# Reshaping a minibinder against a Blastococcus SRPBCC family protein

The surface that the binder covered on this Blastococcus SRPBCC family protein was largely hydrophobic: a helical stretch rich in leucine and valine, bordered by loops and strands, with a positive charge near each end. The binder had 70 residues arranged in three helices. All structures and changes in binding described here were predicted by computer, not measured.

Target sequence: MGKLRPMQSVEAAAVVPLSPEETWDFFWRDPRQTARYLASSVTVEDYEVRADGTPRYRMVQRIGPLPAMSWISDYHVFDRPRRHVNQTLDSPLGGTFYGTFEPTAEGTRVTWRWDVEPKNLLIRSLLPVLRPVLAWSLQRDLDAWTKAAADLLA

Starting binder: MKDPLDILDKVFDIVKEFSEIPGLSPEEKRDLLEIFFMIFDYLYYKYYGDSDKRKIIEEKKEKVLEFFSR

This is the structural model for those sequences.
Amino acid sequence: MGKLRPMQSVEAAAVVPLSPEETWDFFWRDPRQTARYLASSVTVEDYEVRADGTPRYRMVQRIGPLPAMSWISDYHVFDRPRRHVNQTLDSPLGGTFYGTFEPTAEGTRVTWRWDVEPKNLLIRSLLPVLRPVLAWSLQRDLDAWTKAAADLLA
Amino acid sequence: MKDPLDILDKVFDIVKEFSEIPGLSPEEKRDLLEIFFMIFDYLYYKYYGDSDKRKIIEEKKEKVLEFFSR
Repeated sequence: MGKLRPMQSVEAAAVVPLSPEETWDFFWRDPRQTARYLASSVTVEDYEVRADGTPRYRMVQRIGPLPAMSWISDYHVFDRPRRHVNQTLDSPLGGTFYGTFEPTAEGTRVTWRWDVEPKNLLIRSLLPVLRPVLAWSLQRDLDAWTKAAADLLA
Repeated sequence: MKDPLDILDKVFDIVKEFSEIPGLSPEEKRDLLEIFFMIFDYLYYKYYGDSDKRKIIEEKKEKVLEFFSR
């Protein structure tokens, strides 16, 4: 069974000098406005919040002359102000994404974990080489977003 | 050995090896191009302000794009 390799995970963390509620609300009051603070410069399309309070939307990123890249973020845990969990769908690098917001003496420690589920065997074989790129990308986006929160609200 | 550029070279070598026997479908080509652009973005960051390395990145980017256009 060529697909029984252990799940590959990447993590990022940052501390922002805001309460968990303030930090959560900056991130999630309107993702269509705040996703643009990510260093990857994405936009949000097809944004909806379902009756149980969970959002679902398409992230769209354009890089140079290539067709836009996109993926779906589909949340099944959305527990303000502490944590959220979503599936990443419609992507060569899918999987499950975890965000937590923990109070600290300095404010809030935001932790992101991405359990990567490659679309196929070829992409899975690239994953060990790609790990530094994925980890860097995740941390860069978290740093940019938390810096925006701090700069605008702290 | 330059660690960040080795990532691009290793990924490209793996992709070339996979593509030679069964070929790549259009969907596979698009997925792989998305991955290569993630790598280019990382390399531009790692070599910010280094014009010699950025020229090398551009040369390798052209080879990747040519591979997927032929």

The binder's first helix laid I7, V11, I14, V15 and F18 along a target ridge formed by L122, L126, V129 and V133. Its second helix supplied a hydrophobic middle, flanked by salt bridges to target K119 and R140. Each variant was built on the baseline, the best design up to that point, and compared with it. Replacements always refer to the binder.

## The second helix: charged ends and hydrophobic middle

Introducing E27→D, D31→P and D41→W into the binder sharply lowered its predicted affinity. E27 and D31 had paired with target K119, and D41 with target R140. No reliable bound arrangement emerged, so the explanation is inferred: proline disrupts helices, and neither it nor tryptophan can sustain a salt bridge.

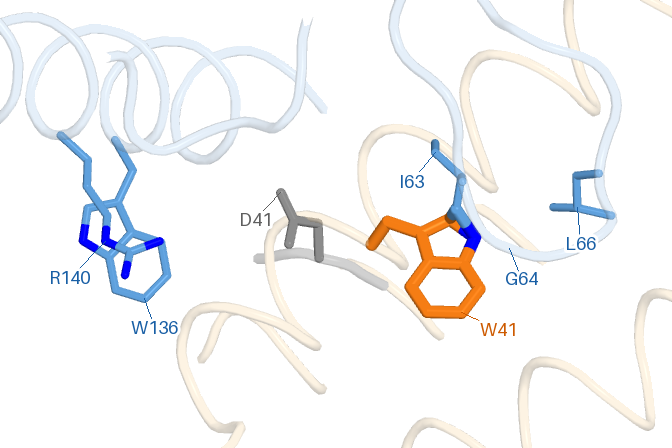
D41→W near target I63, W136 and R140, with the old side chain gray, the new one orange and target residues blue. These views use one predicted model apiece and draw its polar contacts as dashes; the description keeps to bonds found in a majority of the models.

The variant carrying E27→W and M38→V was predicted to bind far worse. It could not be placed on the target with confidence. M38 had reached target L93 and L134, which a short, branched valine might miss, while tryptophan removed a charge that had faced target K119.

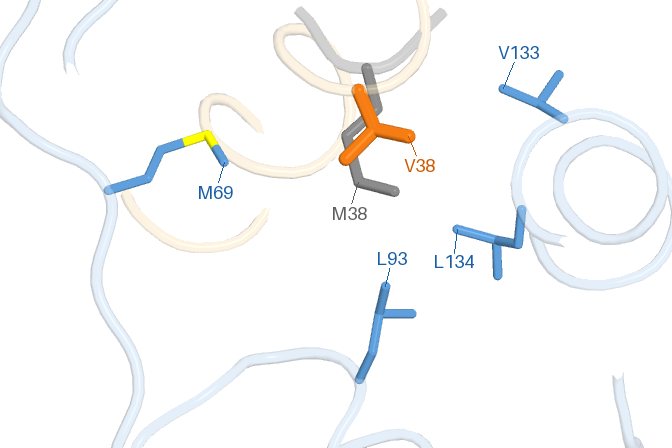
M38→V beside target M69, L93, V133 and L134.

When I14→V and I35→E were made, computed binding fell steeply. I14 had rested on target L126, and I35 on target I123 and L130. The new complex was too uncertain to read, but placing a carboxylate among hydrophobic side chains was probably costly, since it would lose water without gaining a partner.

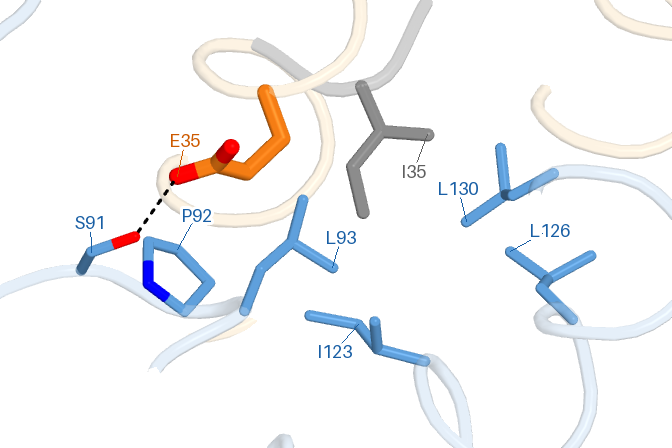
I35→E among target L93, I123, L126 and L130.

## The helical ridge and the loop around target L66

With I14→M and F37→N, predicted binding went down. M14 kept target L126 and added V129, although binder V11 lost both. N37 stayed against target L66 and hydrogen-bonded to the backbone of target P67. That bond may have been a poor trade for a hydrophobic ring, though neither replacement was tested alone.

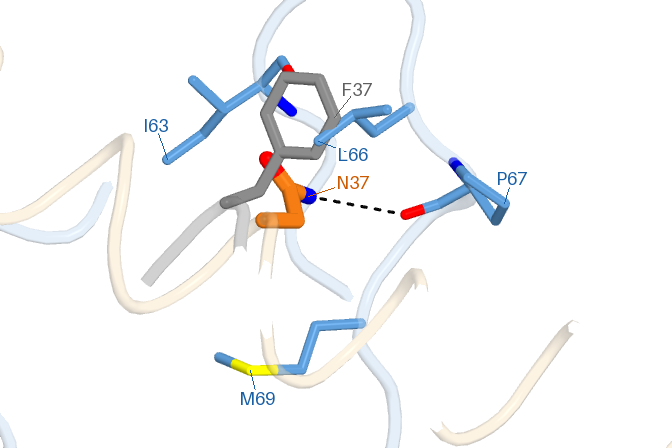
F37→N near target I63, L66, P67 and M69.

Taken together, I14→W, F18→V and R30→E appeared to disfavor modelled binding strongly. W14 spread over target L122, S125 and L126, with a hydrogen bond to the serine, but V18 lost the contact that F18 had made with target L122. Position 30 had no lasting partner before or after. Binder V11 and V15 also lost contacts, suggesting that the redistributed bulk seated the first helix poorly.

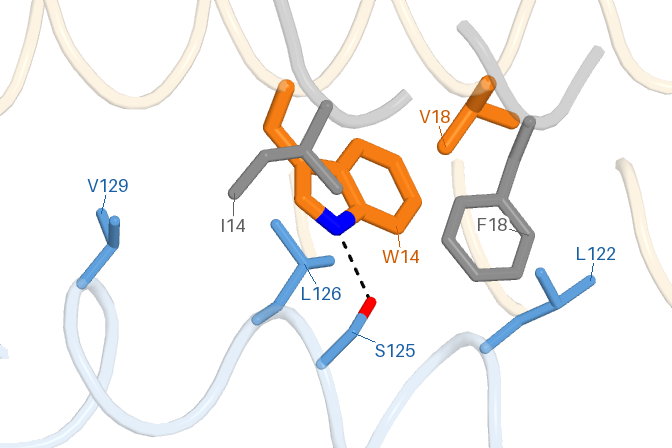
I14→W and F18→V along target L122, S125, L126 and V129.

The K10→R, F37→V and Y45→V form was predicted to grip the target about as tightly as the baseline. R10 settled onto target V129, V37 touched target L66 and M69, and V45 still met target W136. Smaller hydrophobic side chains thus seemed adequate at 37 and 45 in this combination, but the variant was not kept.

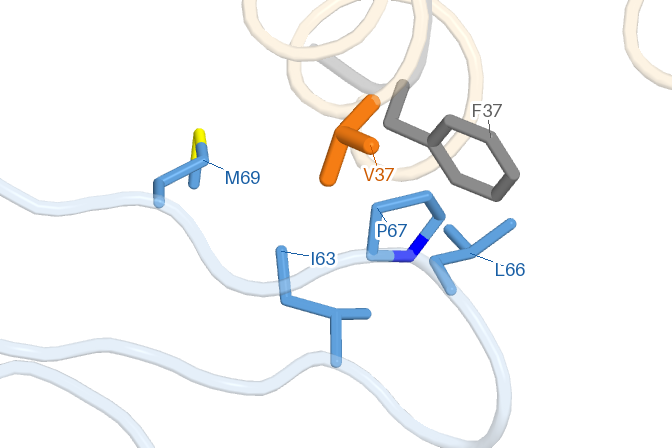
F37→V beside target I63, L66, P67 and M69.

## Around target K119 and W136

Introducing D31→W and I35→L greatly reduced the expected affinity. W31 gave up the salt bridge to target K119 and lay against target M69, W71, P92 and L93. L35 retained target L130 but exchanged I123 for L93. The binder shifted, and its V11 and V15 left target L126, so the new packing apparently came at the expense of the original fit.

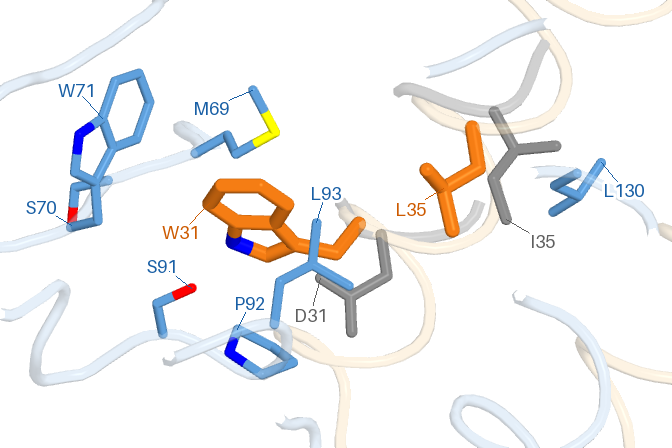
D31→W and I35→L near target W71, P92, L93 and L130, with the old binder overlaid on the new pose.

For D31→R, L32→M and Y42→F, the prediction was much weaker binding. No trustworthy complex was obtained. Arginine put a positive charge where aspartate had attracted target K119, a plausible source of repulsion. Disturbing L32 on target L122, or Y42 on target V133 and W136, may also have mattered.

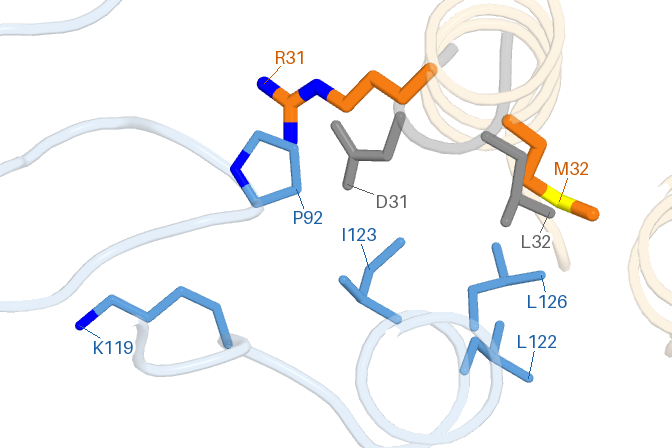
D31→R and L32→M near target P92, K119 and L122.

When V15→A and Y42→K were made, modelled binding declined. A15 no longer reached target L126. K42 traded aromatic packing on target V133 and W136 for a hydrogen bond to target S137 and a salt bridge to target D141. The first helix slid along the ridge, and the new polar contacts seemed insufficient compensation.

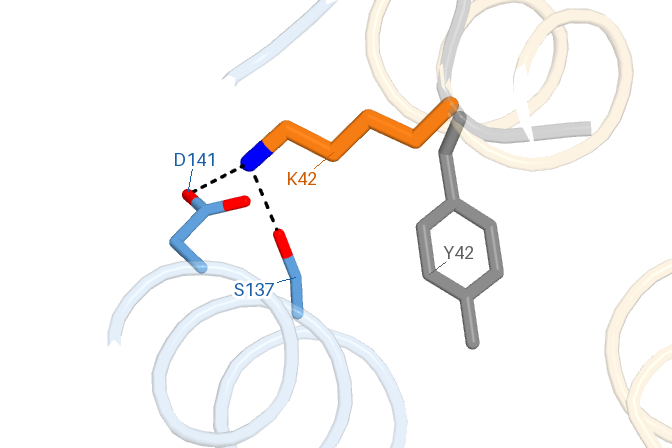
Y42→K with target S137 and D141, the old binder overlaid on the new pose.

With E27→R and D41→E, predicted binding stayed about level. R27 sat near the like charge of target K119 but paired with target D90, perhaps offsetting the repulsion. E41 preserved the bridge to target R140 and touched target W136. The starting design remained the baseline.

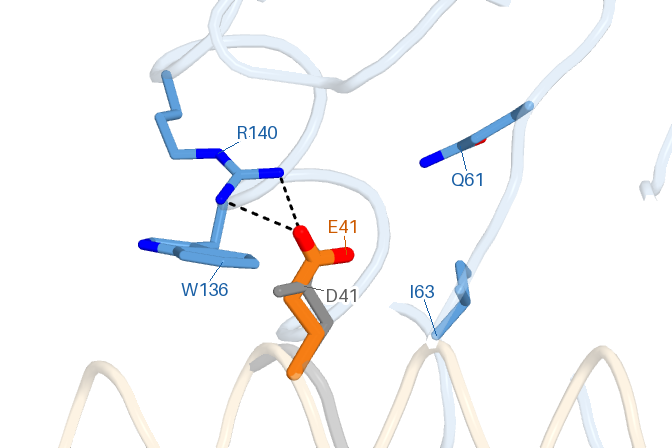
D41→E among target Q61, I63, W136 and R140.

## Target L122 and the patch around M69

Together, I14→M, F18→Y and E20→K appeared to favor binding in the prediction. Flexible M14 lay against target S125 as well as L126, and Y18 kept an aromatic ring on target L122. K20 had no steady partner. Elsewhere, binder D41 gained target W136 while binder V15 lost target L126. The end of the first helix may have fitted the ridge better, but no single replacement could be credited. All three entered the baseline.

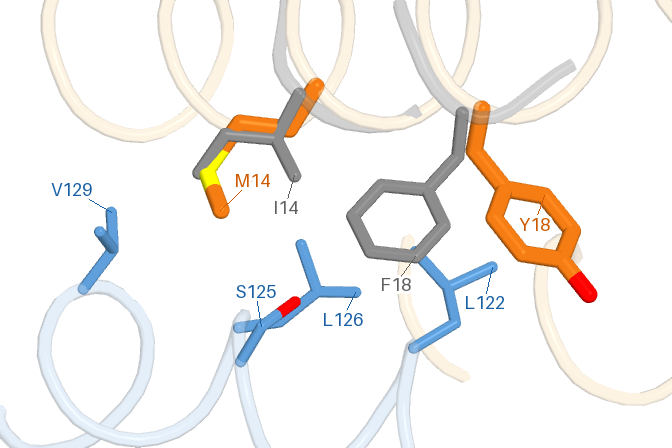
I14→M and F18→Y along target L122, S125, L126 and V129.

The I7→A, E34→K and F37→Y form was computed to hold the target less tightly. I7 had covered target V129, P132 and V133, whereas alanine only grazed the valines. K34 added a hydrogen bond to the backbone of target D90, and Y37 kept target L66 while trading I63 for P67 and M69. Lost packing at position 7 was a plausible cause.

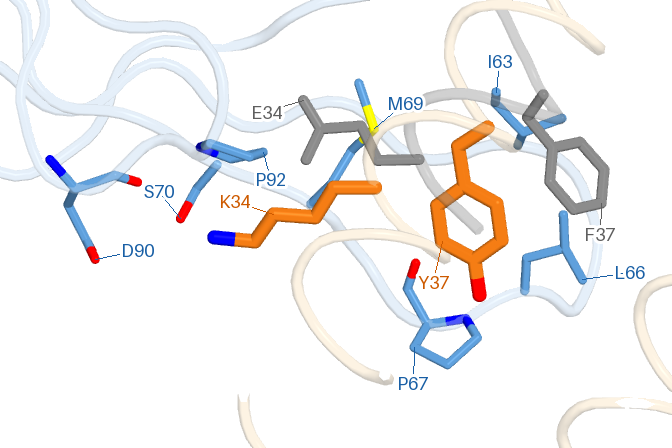
F37→Y and E34→K near target L66, M69, D90 and P92.

Introducing E34→Q, F37→Y and D41→E left predicted affinity roughly unchanged. Q34 still lay on target M69 and P92, E41 retained target W136 and R140, and Y37 held target L66 but lost I63. These conservative replacements were not carried forward, though they suggested that tyrosine at 37 did not by itself explain the preceding decline.

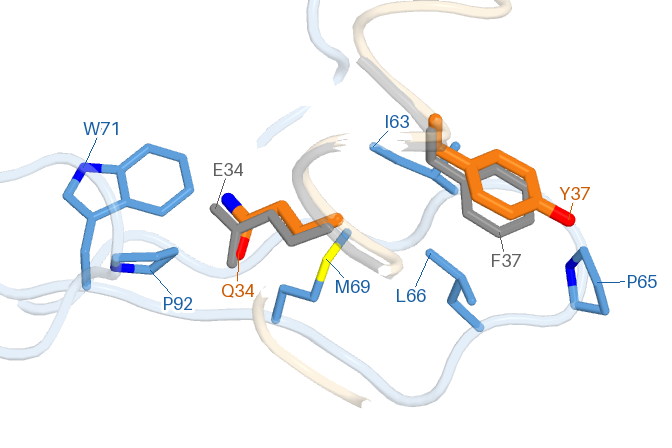
F37→Y and E34→Q near target I63, L66, M69 and P92.

The variant with L33→N and E34→Q was predicted to bind better. L33 had only brushed target L66, whereas N33 rested against target P67. Q34 kept target M69 and P92. Farther away, binder P4 and I7 gained target W136 and binder V11 gained target L130, although M14, D41 and Y42 gave up some of their packing. A subtle reseating may have helped, but the contacts did not reveal which replacement caused it. Both joined the baseline.

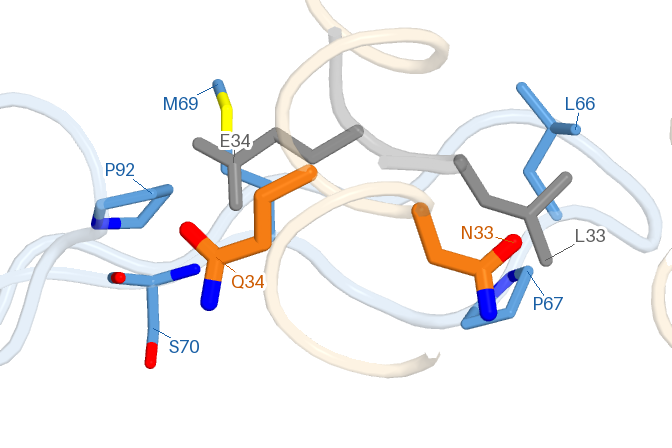
L33→N and E34→Q beside target L66, P67, M69 and P92.

## Target V129 and the rim of the interface

When K10→E and E66→D were made, expected binding dropped. Position 10 still touched target V129, and position 66, on the third helix, had no stable target contact in either form. Binder P4 and I7 lost target W136, and binder D41 lost a hydrogen bond to target Q61. The local contacts did not explain these distant changes.

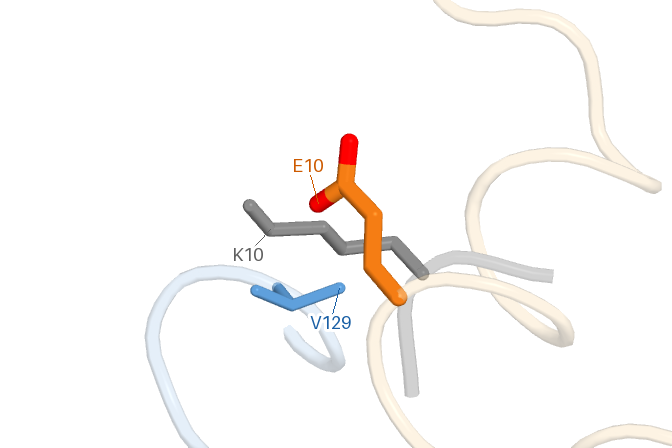
K10→E beside target V129.

With K10→E, V11→T and D13→E, computed binding fell sharply. V11 had nestled among target L126, V129 and L130, but T11, like E10, only skimmed that valine. Position 13 remained out of contact. Threonine resembles valine in shape, yet its hydroxyl probably suited this hydrophobic site poorly.

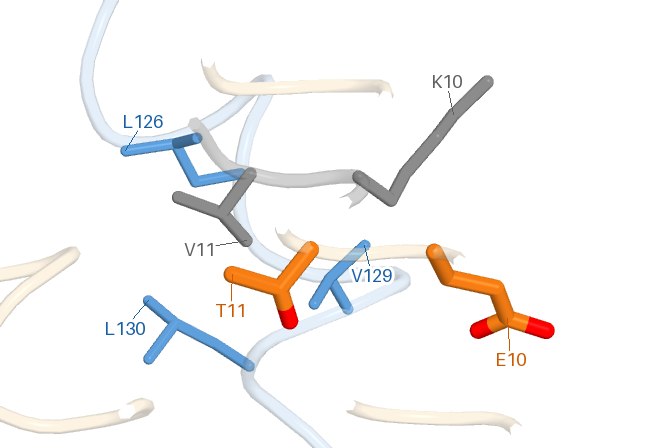
V11→T and K10→E near target L126, V129 and L130.

As a group, K2→M, E28→D and G49→I appeared to weaken predicted binding greatly. Neither M2 nor I49, both in binder loops, held a target contact, and D28 still met target L122. Binder I7 lost target W136 and binder V11 lost target L126 and V129, despite gains by binder Y18 and I35. Replacing a flexible glycine may have strained its loop, but the contacts left the cause open.

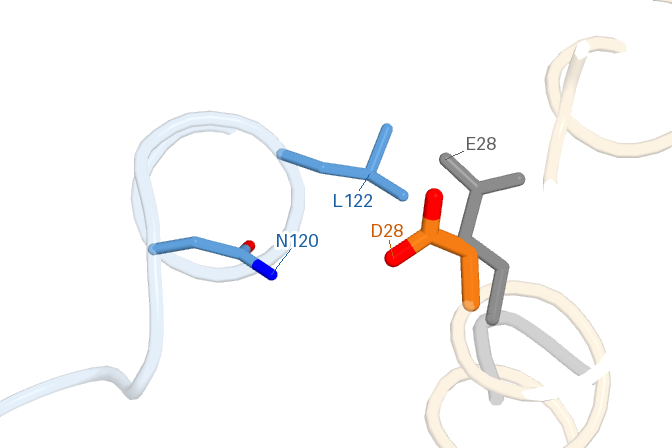
E28→D beside target N120 and L122.

## The whole interface

The best design carried I14→M, F18→Y, E20→K, L33→N and E34→Q, and was predicted to bind better than the starting binder.

Final binder: MKDPLDILDKVFDMVKEYSKIPGLSPEEKRDLNQIFFMIFDYLYYKYYGDSDKRKIIEEKKEKVLEFFSR

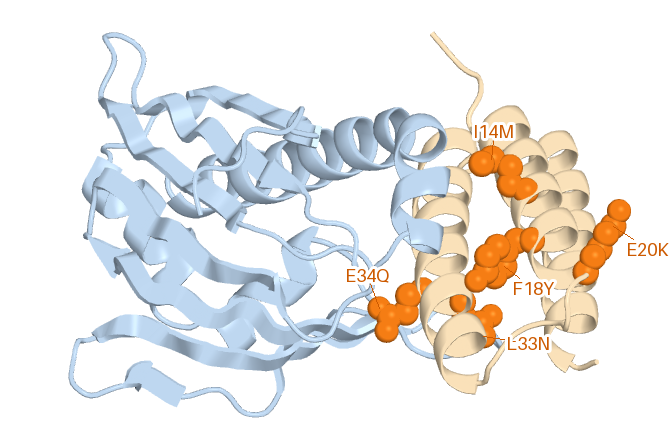
The final complex, with the target pale blue, the binder pale orange and side chains that differ from the start as orange spheres.

Because replacements always came in groups, the preferences at individual positions are inferences. Along the target's helical ridge, the predictions favored continuous hydrophobic cover from binder I7, V11 and M14, followed by an aromatic ring at 18. On the second helix, they favored keeping I35 and M38 in the hydrophobic middle, Y42 against target W136, and acidic side chains at 31 and 41 facing target K119 and R140. Neutral amides suited binder positions 33 and 34, beside target P67, M69 and P92, while position 37 tolerated phenylalanine, valine or tyrosine against target L66.

The predictions argued against shrinking binder residues 7, 18 or 38, putting polar or charged groups at 11 or 35, placing an acid at 10, or removing the acid at 31. Above all, they favored preserving the fit of both helices over gaining an isolated hydrogen bond or salt bridge.